A nanobody against a bacterial anti-sigma factor antagonist

The surface covered by the starting nanobody ran from a helix of the anti-sigma factor antagonist, across an acidic loop, to two aromatic residues in its C-terminal tail. Every structure and binding outcome described here was computed, and none came from measurement. Residues are numbered sequentially along each chain, without an antibody numbering scheme.

Target sequence: MMERKMIQDVSVIDISGDIDFREMIRIKDVIGSLIDREQTKVVLNLRSVDHINYLSIGVLLERLRVLRNLNGDLKLAGMTPYVRDIFRVVGMDRFFEEYMTLEDAIDSFDDDWEGEGTFH

Starting nanobody: EVQLVESGGGLVQPGGSLTLSCAASGSILSNYISAWYRQAPGKKRELVAGIRLSGSTHYADSVKGRFTISRDNAKNSVYLQMNSLRAEDTAVYYCAVRGPTWGGSTHWGQGTLVTVSS

The two are predicted to dock like this:
Amino acid sequence: MMERKMIQDVSVIDISGDIDFREMIRIKDVIGSLIDREQTKVVLNLRSVDHINYLSIGVLLERLRVLRNLNGDLKLAGMTPYVRDIFRVVGMDRFFEEYMTLEDAIDSFDDDWEGEGTFH
Amino acid sequence: EVQLVESGGGLVQPGGSLTLSCAASGSILSNYISAWYRQAPGKKRELVAGIRLSGSTHYADSVKGRFTISRDNAKNSVYLQMNSLRAEDTAVYYCAVRGPTWGGSTHWGQGTLVTVSS
Repeated sequence: MMERKMIQDVSVIDISGDIDFREMIRIKDVIGSLIDREQTKVVLNLRSVDHINYLSIGVLLERLRVLRNLNGDLKLAGMTPYVRDIFRVVGMDRFFEEYMTLEDAIDSFDDDWEGEGTFH
Repeated sequence: EVQLVESGGGLVQPGGSLTLSCAASGSILSNYISAWYRQAPGKKRELVAGIRLSGSTHYADSVKGRFTISRDNAKNSVYLQMNSLRAEDTAVYYCAVRGPTWGGSTHWGQGTLVTVSS
């Protein structure tokens, strides 16, 4: 299941359940419509995602590159260790900014560098 | 794994300019969130500037308009261009990087001293 909303000029795509190849194509299309509306700050909220088809992760990398060329970004939030390991096994984890919570991912688009905690 | 070496510090007069360099080895710097911090004697270490994987930049209010952070992927390096230097900018400057994955470690350089004095 997929829902979209806007929070603090950041577009959030909430996904639940399993992401197979068909669902990944729907995600690609949703991001395309956001780009058409000049909404280039995007977070995938993966908090409720149980599994992702590893052969389809390249679609996210393609969308990431398009968004970055438009001065935006595609950030990942709330991955379980299992889903994170799928990204790591295919070598795709290093390209995405990842956050433990949706709130942290949204805040990372602001200039709140002191809230990240990783540089203290 | 990743090792960071800062260079370019030195003595400069107020109003002068310096370019700091941070060369990375052991990893590709474009896969890291990178920042410059500084610490003056008796003060807390403070963020000066940062650059994200996207290329988006951030600056402390005290340096906006005077300092510019940049990344050169071909040289695997991050730079800090410091213009219109003031006595208050005197500090040890540190390069820092963090991977983009959750739970990633921060890696620090050894620091380079910048002294702004007549």

In the starting model, target Trp113 lay against binder Ile33, Leu47, Arg52 and His58, and target Phe119 against binder Ile33, Ala35, Tyr37, Ala96, Arg98 and Thr106. Binder Arg52 formed a salt bridge with target Glu97, while CDR3 ran alongside target Asp93 to Met100. Each round was built on the best design up to that point, called the parent sequence, and compared with it.

1. Following Trp102→Asn in CDR3, the target was predicted to be bound about as well as by the parent sequence. Both residues made a backbone hydrogen bond to target Glu98 and rested against Glu98 and Met100, suggesting that these contacts did not require a large indole ring. Trp102 was retained.

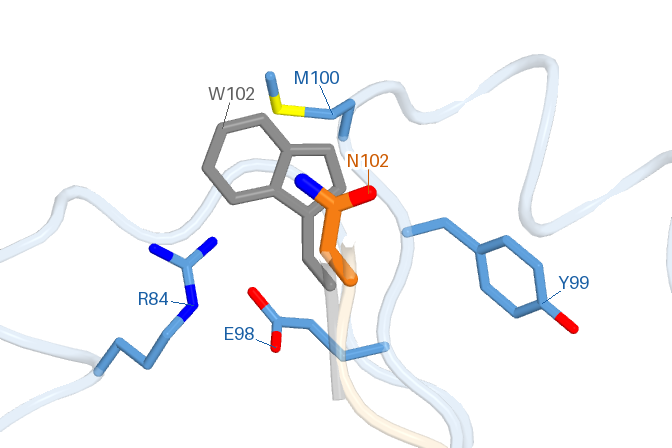
Trp102→Asn, with the old side chain in gray, the new one in orange, and target Arg84, Glu98, Tyr99 and Met100 in blue. Throughout, dashed lines are the polar contacts of just the one model drawn; the description keeps to bonds found in a majority of the models.

2. Ser34→Val/Ile51→Trp/Arg98→His/Thr106→Phe seemed to hurt predicted binding severely and was discarded. In the parent sequence, Ser34 and Ile51 only grazed target Trp113, whereas Arg98 and Thr106 both lay against target Phe119. The variant could not be placed reliably on the target. New rings may have crowded the tail, but no single mutation could be blamed.

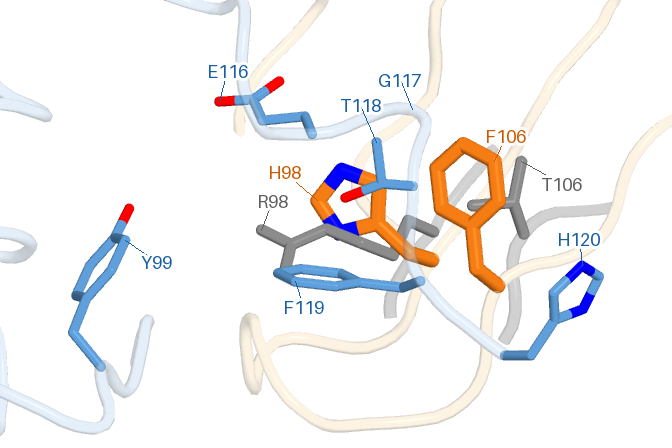
Arg98→His and Thr106→Phe with target Tyr99 and Glu116 to His120.

3. Computed against the parent sequence, Ser34→Val/Arg52→Lys/Ser54→Arg/His58→Phe was strongly negative for binding. Besides its salt bridge, binder Arg52 had hydrogen-bonded to target Tyr99, while Ser54 had touched target Arg68 and Asp73, and His58 target Trp113. Lysine offers fewer hydrogen-bonding geometries than arginine, and Arg54 might repel target Arg68, but there was no dependable complex in which to check either idea. The set was dropped.

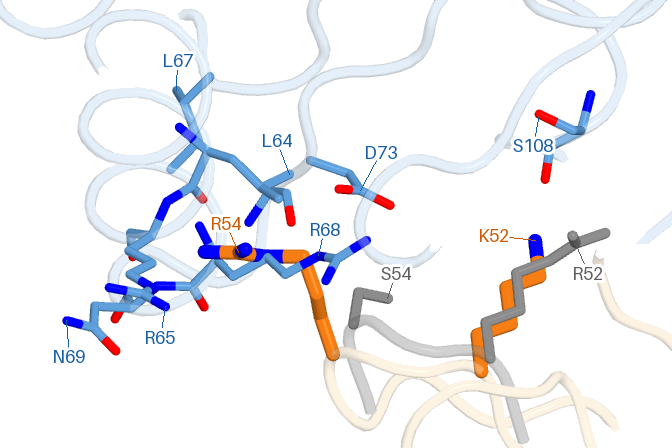
Arg52→Lys and Ser54→Arg, overlaid on the parent pose, with target residues including Arg68, Asp73 and Ser108.

4. Following His58→Phe alone, predicted binding was far worse, and the mutation was rejected. The CDR2 histidine had leaned on target Trp113, and without it no convincing binding mode emerged. Phenylalanine keeps an aromatic ring but lacks the polar nitrogens. This mutation by itself was enough to produce a loss like that of round 3.

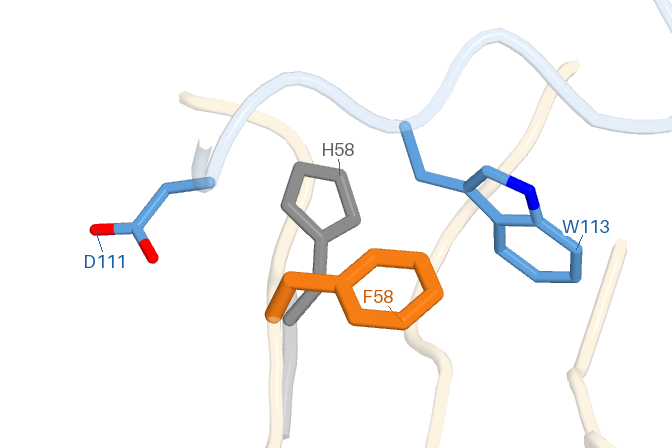
His58→Phe beside target Asp111 and Trp113.

5. His58→Trp appeared to damage modelled binding greatly and was not kept. The histidine contact with target Trp113 again gave way to an uncertain complex. With two larger aromatics disfavored, the site seemed to need the compactness or polarity of histidine.

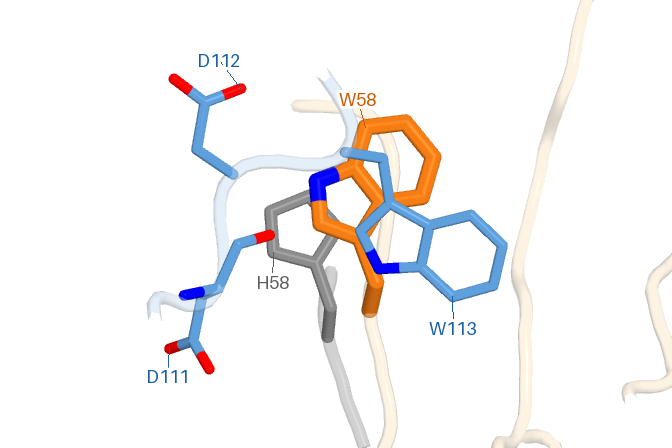
His58→Trp beside target Asp111, Asp112 and Trp113.

6. The computed effect of Thr101→Gln in CDR3 was positive for binding. Threonine had simply rested against target Asp93, whereas glutamine hydrogen-bonded to it, plausibly because the longer side chain brought an amide donor within reach. Gln101 entered the parent sequence.

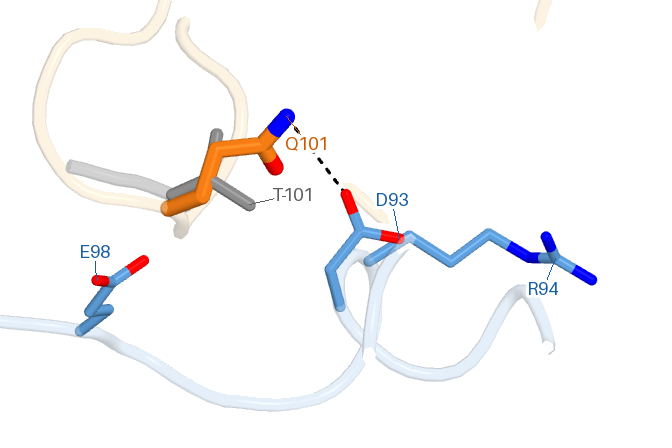
Thr101→Gln with target Asp93, Arg94 and Glu98.

7. After Trp102→Gly, the target was expected to be bound less well. Glycine made a main-chain hydrogen bond with target Glu98 but had no side chain to cover Glu98 and Met100. Binder Gln101 picked up a contact with Glu98, yet binder Leu53 and Pro100 lost theirs with target Arg68 and Glu97, respectively. Reduced packing and a looser loop were both possible causes, and Trp102 stayed.

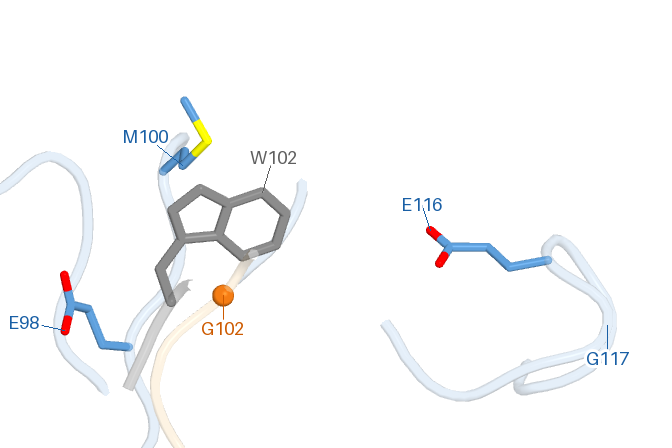
Trp102→Gly with target Glu98, Met100, Glu116 and Gly117.

8. Ser56→Gly seemed to hurt predicted binding and was set aside. Neither residue contacted the target consistently, but nearby binder Ser54 lost its contact with target Arg68. The effect may therefore have been indirect, through a more flexible CDR2.

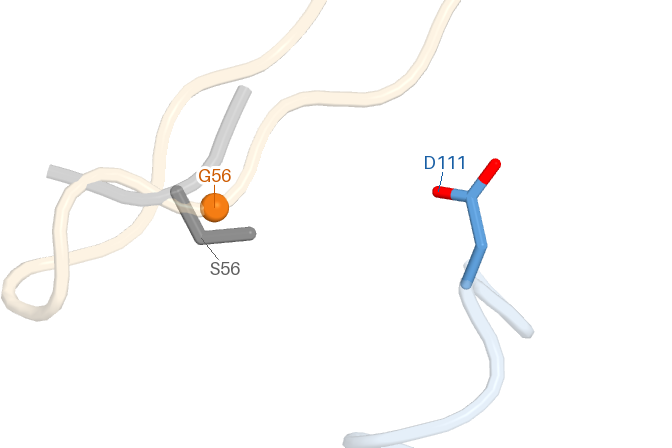
Ser56→Gly with target Asp111.

9. Relative to the parent sequence, Asn31→Lys in CDR1 was computed to be strongly negative for binding. Asparagine had only brushed target Arg94 and Phe95, and the lysine variant had no trustworthy placement. Repulsion from Arg94 was conceivable, although such light contacts did not explain the size of the loss. Asn31 was kept.

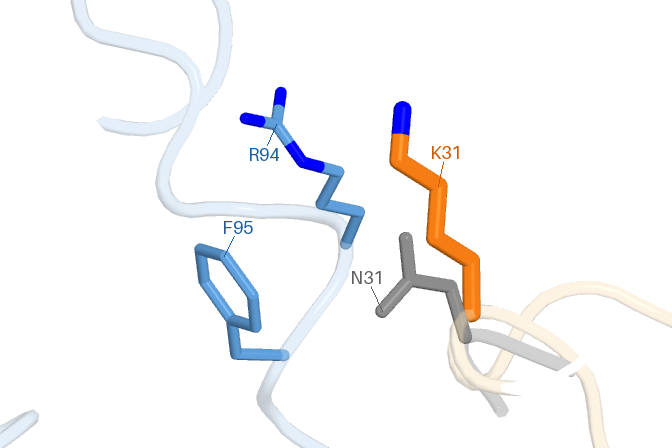
Asn31→Lys, overlaid on the parent pose, near target Arg94 and Phe95.

10. Following Trp102→Leu, predicted binding roughly matched that of the parent sequence, which stayed unchanged. Leucine preserved the backbone hydrogen bond to target Glu98 and the packing against Glu98 and Met100, and also reached target Arg84. As in round 1, a smaller side chain appeared adequate when those contacts survived.

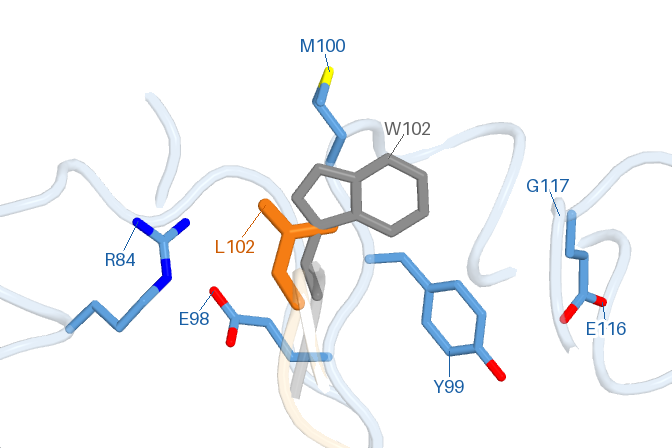
Trp102→Leu with target residues including Arg84, Glu98 and Met100.

11. Trp102→Arg appeared to weaken modelled binding and was not adopted. Arginine still touched target Met100 but lost both the hydrogen bond and the packing with target Glu98. Despite their opposite charges, the two formed no salt bridge.

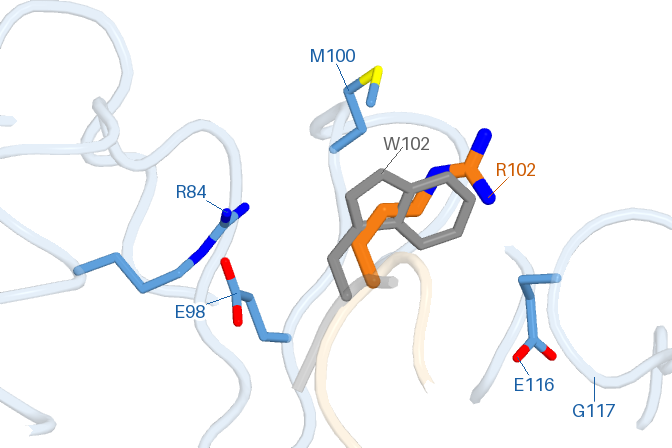
Trp102→Arg with target residues including Arg84, Glu98 and Met100.

12. For Ile33→Arg/His58→Lys/Val97→Met/Trp102→Met, the computed binding outcome was sharply negative, and the set was discarded. Binder Ile33 had contacted target Glu97, Trp113 and Phe119, and His58 target Asp111 and Trp113. Val97 had scarcely met target Phe119, while Trp102 had held target Glu98 and Met100. No reliable complex remained. Two long, charged side chains may have suited the aromatic tail poorly, but their effects were not isolated.

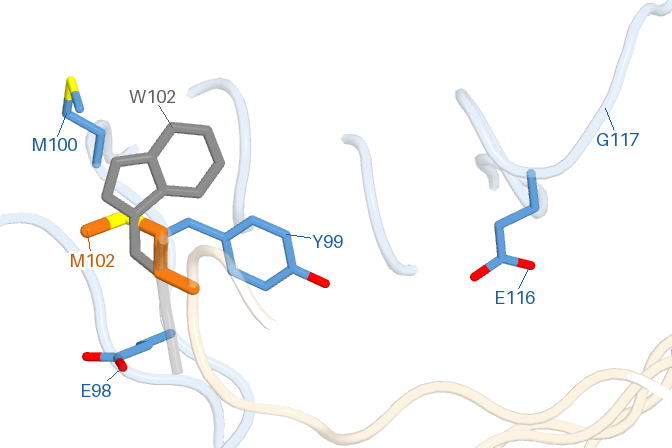
Trp102→Met with target residues including Glu98, Tyr99 and Met100.

13. Following Gln101→Phe, the target was predicted to be bound better. The hydrogen bond to target Asp93 was exchanged for packing against target Leu76, Met79, Arg84, Phe87, Asp93, Phe96 and Glu98. The ring apparently filled a pocket with a largely hydrophobic lining. Binder Trp102 also gained backbone hydrogen bonds with target Arg88 and Glu98, and Phe101 was carried forward.

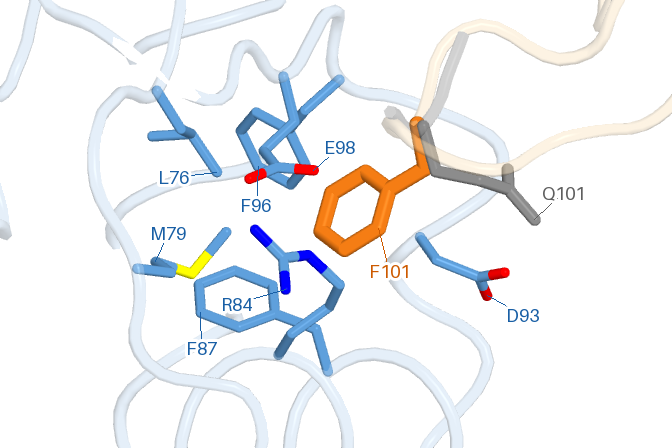
Gln101→Phe among target Leu76, Met79, Arg84, Phe87, Asp93, Phe96 and Glu98.

14. Phe101→Leu seemed to hurt predicted binding badly and was rejected. Of the pocket contacts, only that with target Glu98 survived. Binder Trp102 lost its bond to target Arg88, although binder Arg52 gained packing against target Glu97. Hydrophobicity alone seemed insufficient, perhaps because leucine lacks the reach and flat shape of the ring.

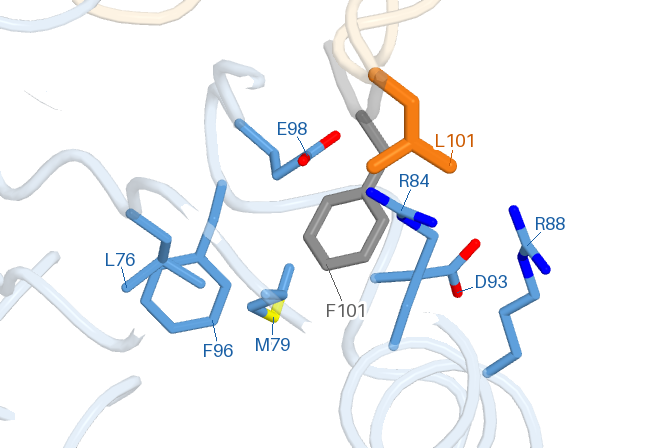
Phe101→Leu with target residues including Leu76, Met79, Phe96 and Glu98.

15. Computed against the parent sequence, Arg98→Pro was strongly negative for binding. Binder Arg98 had lain along target Thr118 and Phe119, and the proline variant found no credible binding mode. Proline removes a backbone hydrogen-bond donor and restricts the chain, which may have distorted the base of CDR3. It was not kept.

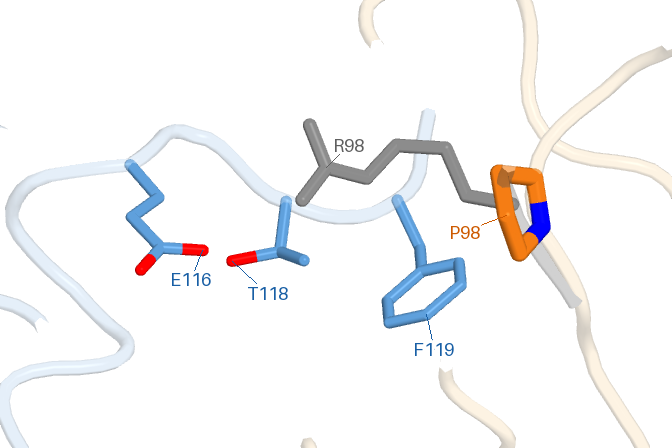
Arg98→Pro, overlaid on the parent pose, with target Glu116, Thr118 and Phe119.

16. After Ser34→Gly, binding was predicted to be weaker, so serine was retained. Both residues made only marginal contact with target Trp113 and Phe119, leaving the loss unexplained by the interface.

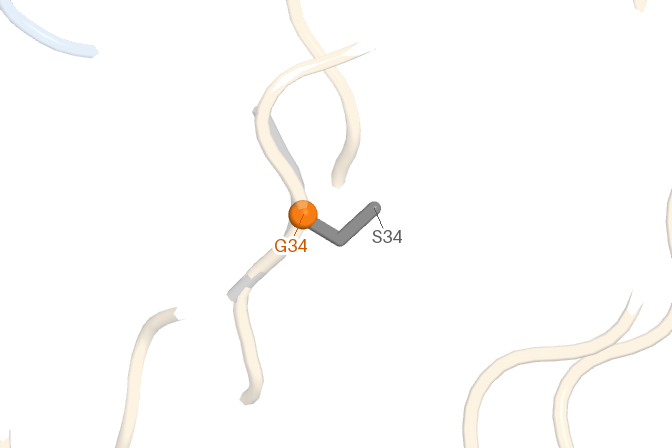
Ser34→Gly, with no target residue near enough to be drawn.

17. Arg98→Gln/Pro100→Asn/Phe101→Arg/Trp102→His seemed to help predicted binding, and all four mutations were carried forward. Binder Gln98 kept the contact with target Phe119 but not Thr118. Like proline, Asn100 touched target Arg94 and paired its main chain with target Glu98, but it replaced packing against target Phe96 and Glu97 with hydrogen bonds to the backbone of Asp93 and Phe96. Binder Arg101 gave up most of the pocket and lay against target Glu98 and the like-charged Arg84. His102 kept a main-chain bond with Glu98, lost the bond to target Arg88, and rested on target Tyr99 instead of Met100. Target Glu97 traded binder Ile33 for Leu53, and binder Ala96 lost contact with Phe119. The new hydrogen bonds may have offset the lost packing, but no mutation could be credited individually.

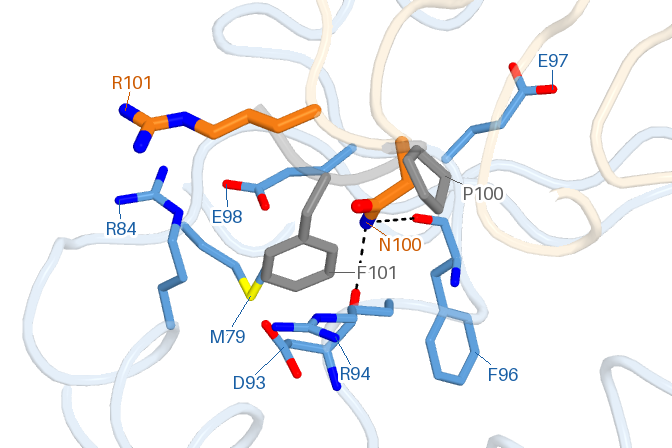
Phe101→Arg and Pro100→Asn with target residues including Arg84, Asp93, Phe96 and Glu98.

18. In the new parent sequence, His58→Phe was computed to be strongly negative for binding and was dropped. Histidine had still contacted target Trp113, and its replacement again left the complex ill-defined. The preference seen in round 4 thus persisted with a remodelled CDR3.

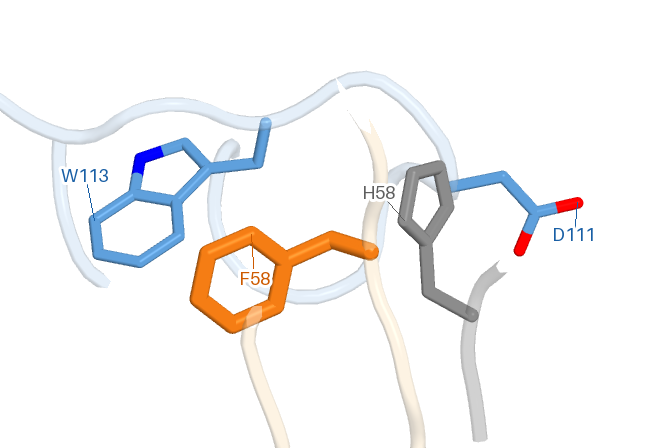
His58→Phe with target Asp111 and Trp113.

The best design overall came from round 17 and was predicted to bind far better than the starting nanobody, from which it differed by Arg98→Gln/Pro100→Asn/Thr101→Arg/Trp102→His.

Final nanobody: EVQLVESGGGLVQPGGSLTLSCAASGSILSNYISAWYRQAPGKKRELVAGIRLSGSTHYADSVKGRFTISRDNAKNSVYLQMNSLRAEDTAVYYCAVQGNRHGGSTHWGQGTLVTVSS

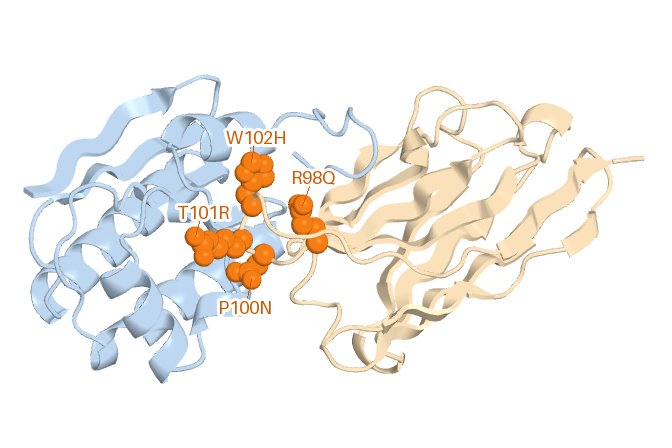
The final complex, with the target in pale blue, the binder in pale orange, and side chains that differ from the start as orange spheres.

Taken together, the predictions favored a binder that held both the aromatic tail and the acidic loop. Binder Ile33, Ala35, Tyr37 and Leu47 supplied nonpolar surface for target Trp113 and Phe119, and binder Arg52 paired with target Glu97, although none of these was mutated alone. Beside Trp113, binder position 58 strongly favored histidine over phenylalanine or tryptophan.

In CDR3, the models favored a residue at 102 that combined a backbone hydrogen bond to target Glu98 with side-chain packing, as tryptophan, asparagine, leucine and histidine did and glycine and arginine did not. Phenylalanine was the best single substitution at 101, with leucine a poor stand-in, but the polar combination of Gln98, Asn100, Arg101 and His102 did better still and is best treated as a unit. Elsewhere in the binder, the predictions argued against proline at 98, lysine at 31 and glycine at 34 or 56, even though the last three positions had little or no target contact when they were mutated.